Nanobody design against ribosome-binding factor A

The target is ribosome-binding factor A from Candidatus Kryptonia: MSTFRPQRVASLIKEEVSDIISKVLEHETVGFWTVTDVKVSPDLRYAKIYISIYGDRVTQQNTLRKIDSLKKTIRSRLGSRLRLRFTPEIEFYLDDTLEHVDRINALLKQIENRAKDNSKGDESSGTEDKEG

The starting nanobody, numbered sequentially along its chain, is: QVQLQESGGGLVQAGGSLRLSCAASGRTSSIDIMAWFRQTPGKEREFVAAINWLGGNTLYADSVKGRLTISRGNAKNTVSLQMNVLKPDDTAVYYCAAIDLSGSKPFAYWGQGTQVTVSS

Structure prediction before any mutation:
Amino acid sequence: MSTFRPQRVASLIKEEVSDIISKVLEHETVGFWTVTDVKVSPDLRYAKIYISIYGDRVTQQNTLRKIDSLKKTIRSRLGSRLRLRFTPEIEFYLDDTLEHVDRINALLKQIENRAKDNSKGDESSGTEDKEG
Amino acid sequence: QVQLQESGGGLVQAGGSLRLSCAASGRTSSIDIMAWFRQTPGKEREFVAAINWLGGNTLYADSVKGRLTISRGNAKNTVSLQMNVLKPDDTAVYYCAAIDLSGSKPFAYWGQGTQVTVSS
């Protein structure tokens, strides 16, 4: 018996809402987005959906605004997929904590080539971890 | 822990095509973004393309738009990079990356890389 049902619902919402957003935005020009976290209230009435969006502040705001404008459609499709007695109210938040934004930008935003002195053999600006 | 295996690199004539593949294993449920980077000797690793692991939306570097396409692969837990109209400037080691955003700070797992060589 699960005593922390909100965590399971949050995981389901993260997966399902990611797919739904990609489909409702299929023909839209928007920034690159990723649902990073979902938090569901203990009574399952509310879900906070955190979205990380790559790009400058204008791109982030425009993309979030577009997703928010489709909130009713997204919630309706989510309800059909979750098969809960009632669907939580949903709200979208920009996930732009400094740590996450900096890492995403560093990993995804290498648009300009830079010459480096190869004598040091370092690529210190990136993370090159292989952990098995 | 996530392990990544690239494949599909090789030698190809300019104007030709290659399809790279990256298979992920281990704790793949923690992956939020899959990406391709490339590196030529003496230069920093350069972003090529990214795909949202769950939703499938994509991002491309300007230098590769319209020529390279990232997509989910046919096999489970794979992503592909279709490379068309290849130029000598595309010669590089191509790395697959899996990005985990679930922790207090983002973390990336890297593959060993696969060499792509485009002859003129």
């Amino acid at each position: 018996m699960s005593t922390f049902r909100p965590q399971r619902v949050a995981s389901l919402i993260k997966e399902e809402v990611s797919d739904i957003i990609s489909k409702v935005l299929e023909h839209e020009t928007v920034g690159f987005w990723t649902v990073t976290d979902v938090k569901v209230s203990p009574d399952l009435r509310y879900a906070k959906i955190y979205i990380s969006i790559y790009g400058d502040r204008v791109t982030q705001q425009n993309t979030l605004r577009k997703i928010d404008s489709l909130k009713k459609t997204i919630r309706s499709r989510l309800g059909s997929r979750l098969r809960l007695r009632f669907t939580p109210e949903i709200e979208f938040y920009l996930d732009d904590t400094l740590e996450h934004v900096d890492r995403i930008n560093a990993l995804l935003k290498q648009i300009e080539n830079r010459a480096k002195d190869n004598s040091k053999g370092d690529e210190s600006s990136g993370t090159e971890d292989k952990e098995g | 822990q996530v392990q990544l295996q690239e494949s599909g690199g090789g030698l190809v004539q300019a104007g030709g095509s290659l399809r790279l593949s990256c298979a992920a294993s281990g704790r793949t449920s923690s992956i939020d973004i899959m990406a391709w980077f490339r590196q030529t000797p003496g230069k920093e690793r350069e972003f090529v393309a990214a795909i949202n692991w769950l939703g499938g939306n994509t991002l491309y570097a300007d230098s590769v738009k319209g020529r390279l396409t990232i997509s989910r692969g046919n096999a489970k837990n794979t992503v592909s990079l279709q490379m068309n109209v290849l130029k000598p400037d595309d010669t590089a080691v191509y790395y697959c990356a899996a990005i985990d955003l679930s922790g207090s700070k983002p973390f990336a797992y890297w593959g060993q890389g696969t060499q792509v060589t485009v002859s003129s």

All structures and binding outcomes here are computed predictions, not measurements.

The first mutant combines D32Y and I33R in CDR1 with P106L in CDR3, and ranks far worse than the starting design, our initial reference. In the reference, binder Asp32 forms a salt bridge with target Lys14, while Ile33 and Pro106 rest against target Phe32 and Arg103. The mutant cannot be placed reliably, and no single replacement can be blamed.

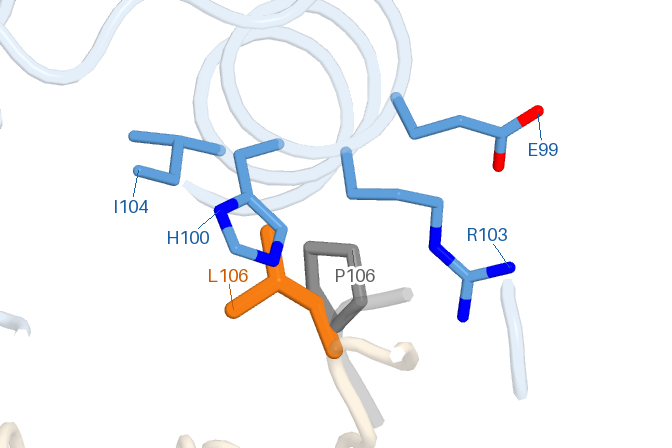
P106L laid onto the earlier design's pose near target Glu99, His100, Arg103 and Ile104, with the old side chain gray, the new one orange and target residues blue. In every panel, a dashed line is a polar contact in that particular model; the text follows the consensus of the predictions, so the two can differ.

With I99W in CDR3, predicted binding is reduced. Binder Ile99 lies against Leu107 of a target helix, whereas the tryptophan mutant finds no dependable pose. The indole may be too bulky here. The reference stays.

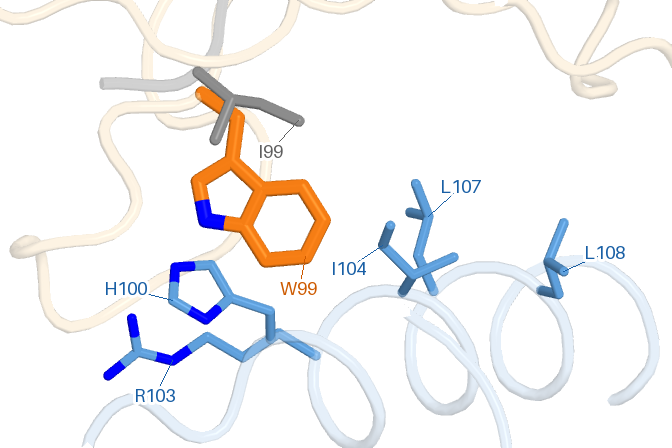
I99W beside target Arg103, Ile104, Leu107 and Leu108.

D32N ranks better and becomes the reference. Binder residue 32 trades its salt bridge with target Lys14 for a hydrogen bond to the backbone of Val35, in a strand. Unlike aspartate, asparagine can donate hydrogen bonds, which may suit this exposed backbone. The nanobody also moves: its Phe37 reaches target Leu108, while Glu44, Ile99 and Pro106 lose contacts.

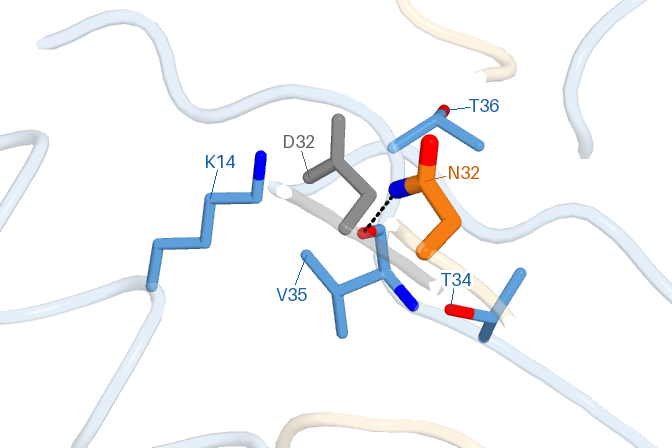
D32N with target Lys14, Thr34, Val35 and Thr36.

L54G, in CDR2, is computed to be unfavorable and is dropped. The leucine leans on target Lys14 and Glu15; glycine, in an altered pose, only grazes Ser18 and Asp19. Packing against this helix appears to be lost with little in return.

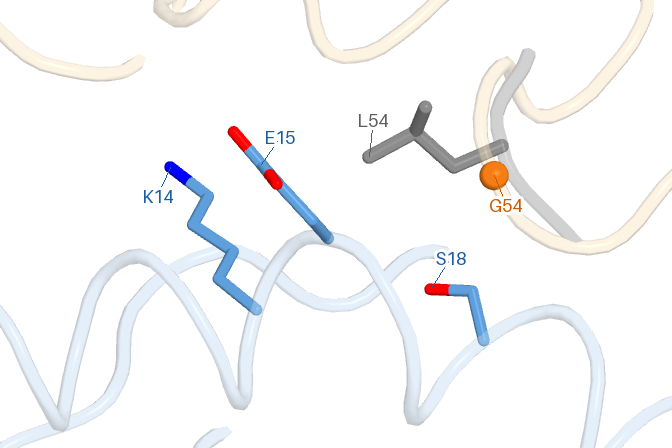
L54G near target Lys14, Glu15 and Ser18.

S29F, in CDR1, leaves predicted binding essentially unchanged. The pose moves, but neither serine nor phenylalanine keeps a consistent contact with the target. The reference is retained.

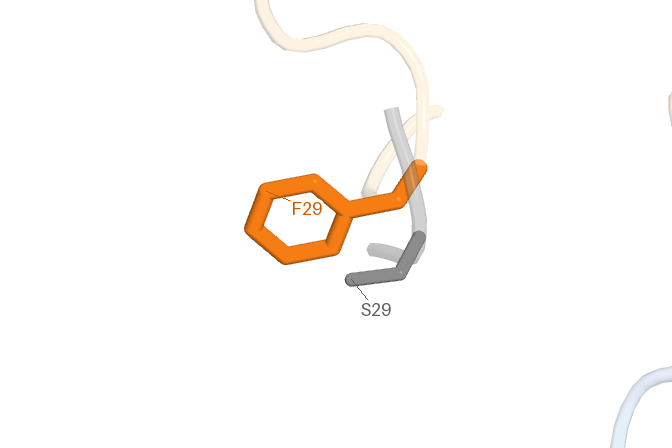
S29F, with no target residue close enough to draw.

Combining I33T, N57Y and S104N reduces predicted binding sharply, so the reference stands. Binder Ile33 sits against target Phe32 and Thr34, Asn57 in CDR2 hydrogen-bonds to the backbone of Trp33, and Ser104 has no regular partner. The mutant gives no trustworthy pose. Disturbing the grip on the strand is a plausible cause, though no replacement is isolated.

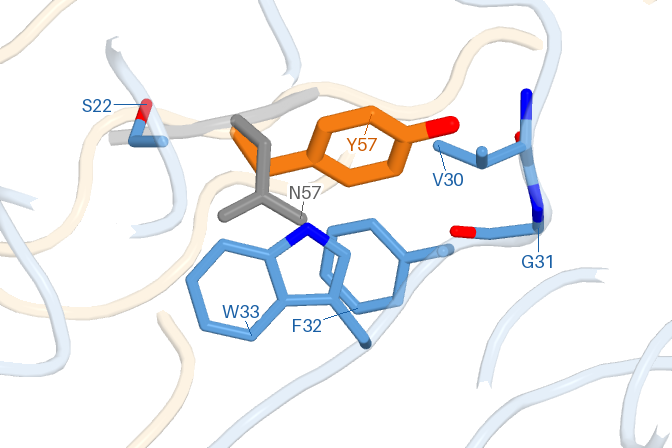
N57Y laid onto the earlier design's pose near target Ser22, Phe32 and Trp33.

The next mutant joins S29F and L54G to G56D, and predicted binding is improved, making it the reference. In the adjusted pose, binder Phe29 meets target Ser11 and Lys14. Gly54 gives up leucine's packing but makes a main-chain hydrogen bond with target Asp19. Asp56 hydrogen-bonds through its backbone to Ser22, which Gly56 only brushed, despite coming near the like charge of Asp19. Framework Arg72 gains a salt bridge with Asp19, while Asn52 and Gly55 lose hydrogen bonds. Neither S29F nor L54G helps alone, so their value may depend on context; G56D is not tested separately.

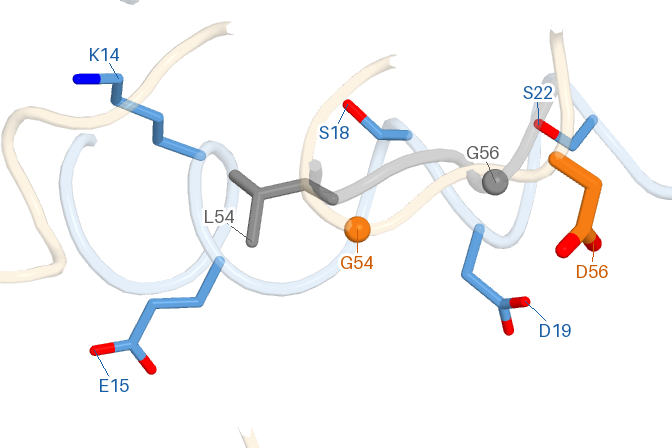
L54G and G56D with target Lys14, Glu15, Ser18, Asp19 and Ser22.

N32S, L101I and F107Y together rank worse and are discarded. Binder Ser32 keeps the main-chain bond to target Thr34 but loses the bond to Val35, perhaps being too short. Ile101 still touches target Thr36 and adds Thr97 and Leu98, but loses leucine's backbone bond to Arg103. Binder residue 107 stays uninvolved.

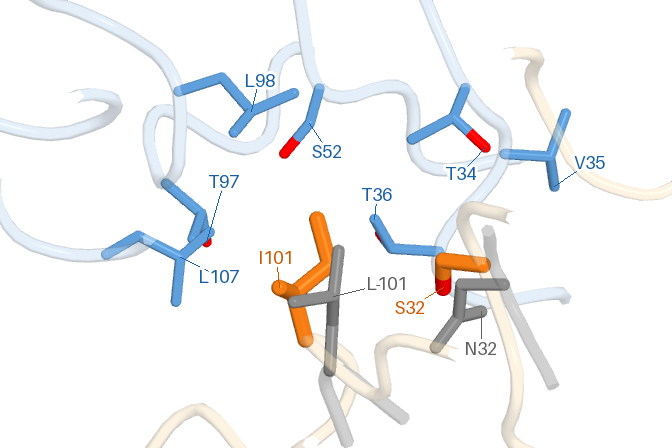
L101I and N32S near target Thr34, Val35, Thr36, Thr97 and Leu98.

G54L with L101R and S104I is computed to be strongly unfavorable, and the reference holds. No reliable complex emerges. Binder Ser104 only skims target Glu99, so the likelier causes are crowding where Gly54 bonds to Asp19, or a new positive charge where Leu101 approaches target Arg103.

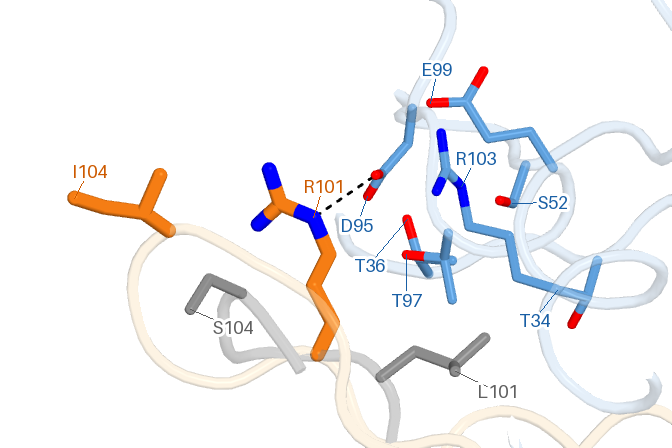
L101R and S104I near target Thr36, Glu99 and Arg103.

Predicted binding falls with N32I, I33F and D56L, which are not kept. Binder Ile32 nestles against target Thr34 and Thr36, but its nonpolar side chain cannot bond to Val35. Phe33 retains target Phe32 and loses Thr34. Leu56 preserves the Ser22 contacts and removes the like charge near Asp19; any benefit from that is apparently outweighed.

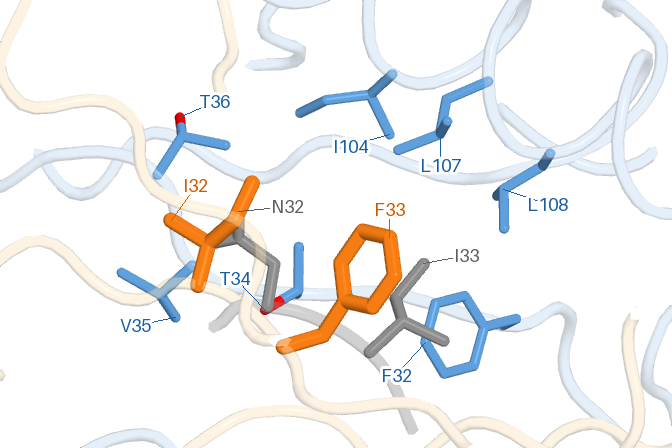
N32I and I33F with target Phe32, Thr34, Val35 and Thr36.

N52R, W53M and I99L rank far worse, yielding no credible pose, and are set aside. In the reference, binder Asn52 fits against target Phe32 and Thr34 and bonds to the Trp33 backbone, Trp53 makes only glancing contact, and Ile99 touches Leu107. A long, charged arginine may fit poorly at position 52, but that is an inference.

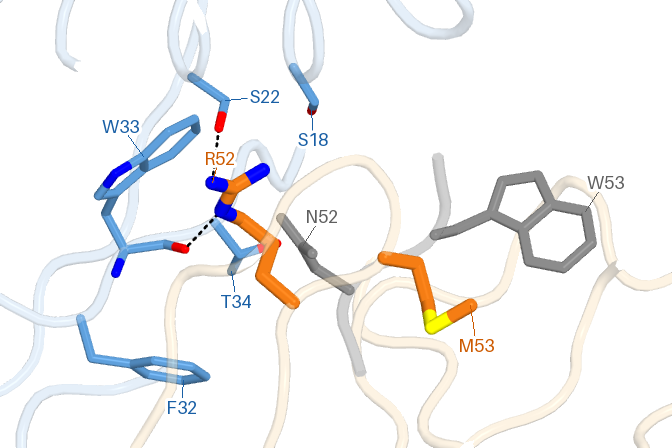
N52R and W53M near target Ser18, Phe32, Trp33 and Thr34.

I99L, A108P and Y109E, all in CDR3, improve predicted binding and give a new reference. Binder Leu99 reaches target Ile104 as well as Leu107. Pro108 lies against Leu107, whereas alanine only brushed Ile111, and residue 109 has no lasting contact before or after. As the nanobody resettles, its Ile33 and Phe37 also meet Leu107 and Asp100 bonds to Arg103, although Asn52, Leu101 and Pro106 each give up some packing. Fuller burial of the hydrophobic helix face may explain the gain. Evidently Leu99 is tolerated in this setting, but the credit is shared.

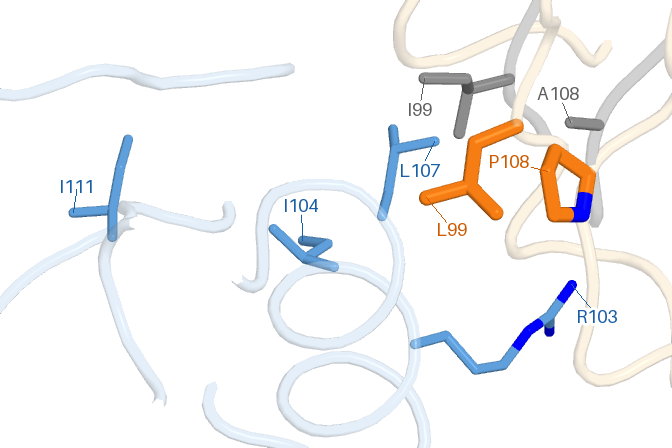
I99L and A108P with target Arg103, Ile104, Leu107 and Ile111.

With F29L, D56E and L99S, predicted binding drops steeply, and the reference stays. Binder Leu29 keeps the backbone bond to target Lys14, and Glu56 behaves much like aspartate. Ser99, however, lets go of target Ile104 and Leu107, and framework Phe37 and Phe47 lose packing on the same helix. A new salt bridge from binder Lys76 to target Glu15 does not compensate. The small polar residue at 99 is the leading suspect.

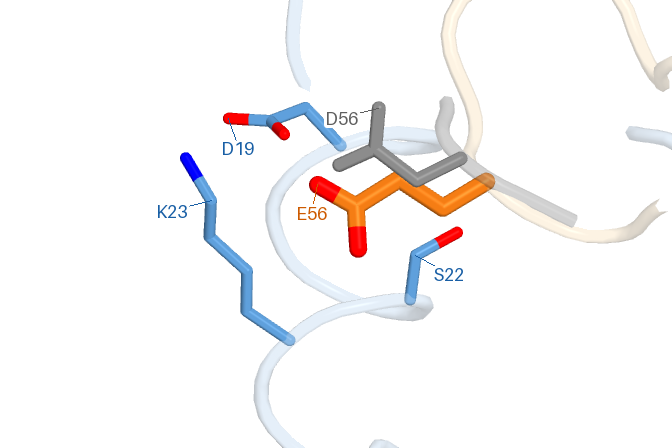
D56E beside target Asp19, Ser22 and Lys23.

G55S, in CDR2, ranks far worse and is rejected. Glycine sits lightly by target Ser18, Asp19 and Ser22, while serine presses against Trp33. The nanobody shifts, its Ile33 leaving target Ile104 and Leu107 for Leu98, and its Phe37 leaving Leu107. Even a small side chain here seems to pull the binder off the hydrophobic patch.

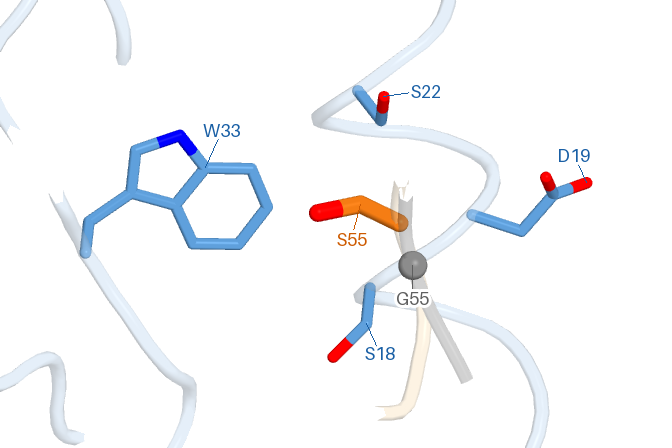
G55S with target Ser18, Asp19, Ser22 and Trp33.

S30I, N32S and L101I reduce predicted binding and are not adopted. Binder residue 30 only grazes target Lys14 either way. Ser32 again lacks the Val35 bond. Ile101 keeps its backbone bond to Arg103 but exchanges packing there for Thr36, while binder Leu99, Asp100 and Pro108 lose helix contacts. N32S and L101I are only tried together, so their effects cannot be separated.

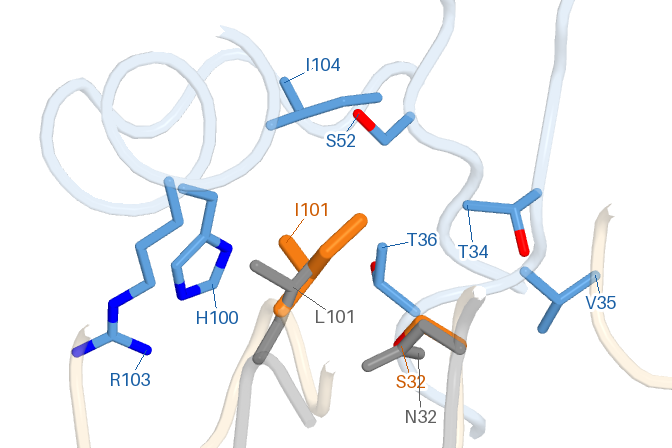
L101I and N32S near target Thr34, Val35, Thr36, His100, Arg103 and Ile104.

The best design carries S29F, D32N, L54G, G56D, I99L, A108P and Y109E, and ranks far better than the start, with a confidently modelled interface: QVQLQESGGGLVQAGGSLRLSCAASGRTFSINIMAWFRQTPGKEREFVAAINWGGDNTLYADSVKGRLTISRGNAKNTVSLQMNVLKPDDTAVYYCAALDLSGSKPFPEWGQGTQVTVSS

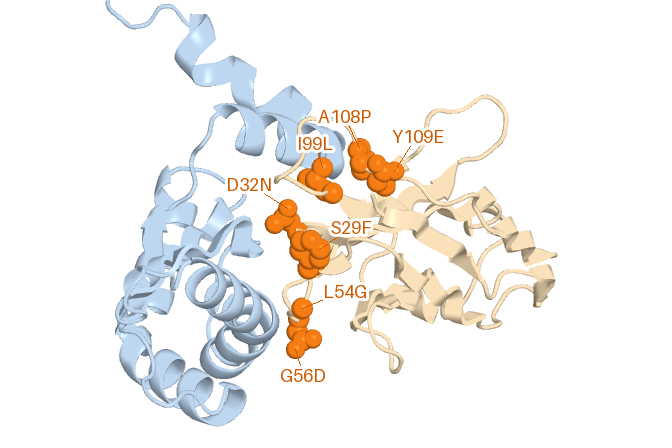
The final complex, with the target pale blue, the binder pale orange and side chains that differ from the start as orange spheres.

The predictions favor a binder that engages three regions. Along the target strand from Trp33 to Val35, they favor compact hydrogen-bonding side chains, namely asparagines at binder positions 32, 52 and 57, with Ile33 and Leu59 covering target Phe32. On the helix bearing Ile104, Leu107 and Leu108, they favor hydrophobic cover from binder Ile33, Leu99, Leu101, Pro108 and framework Phe37 and Phe47, while the CDR3 backbone bonds to target Arg103. Beside target Lys14, Asp19 and Ser22, they favor glycine at binder position 55, and Gly54 when accompanied by Phe29 and Asp56, with Arg72 pairing with Asp19.

The clearest things to avoid are a side chain at binder position 55, tryptophan at 99, and Gly54 on its own. Evidence from combined replacements also argues against serine at 99, losing the amides at 32, 52 or 57, and arginine at 33 or 101.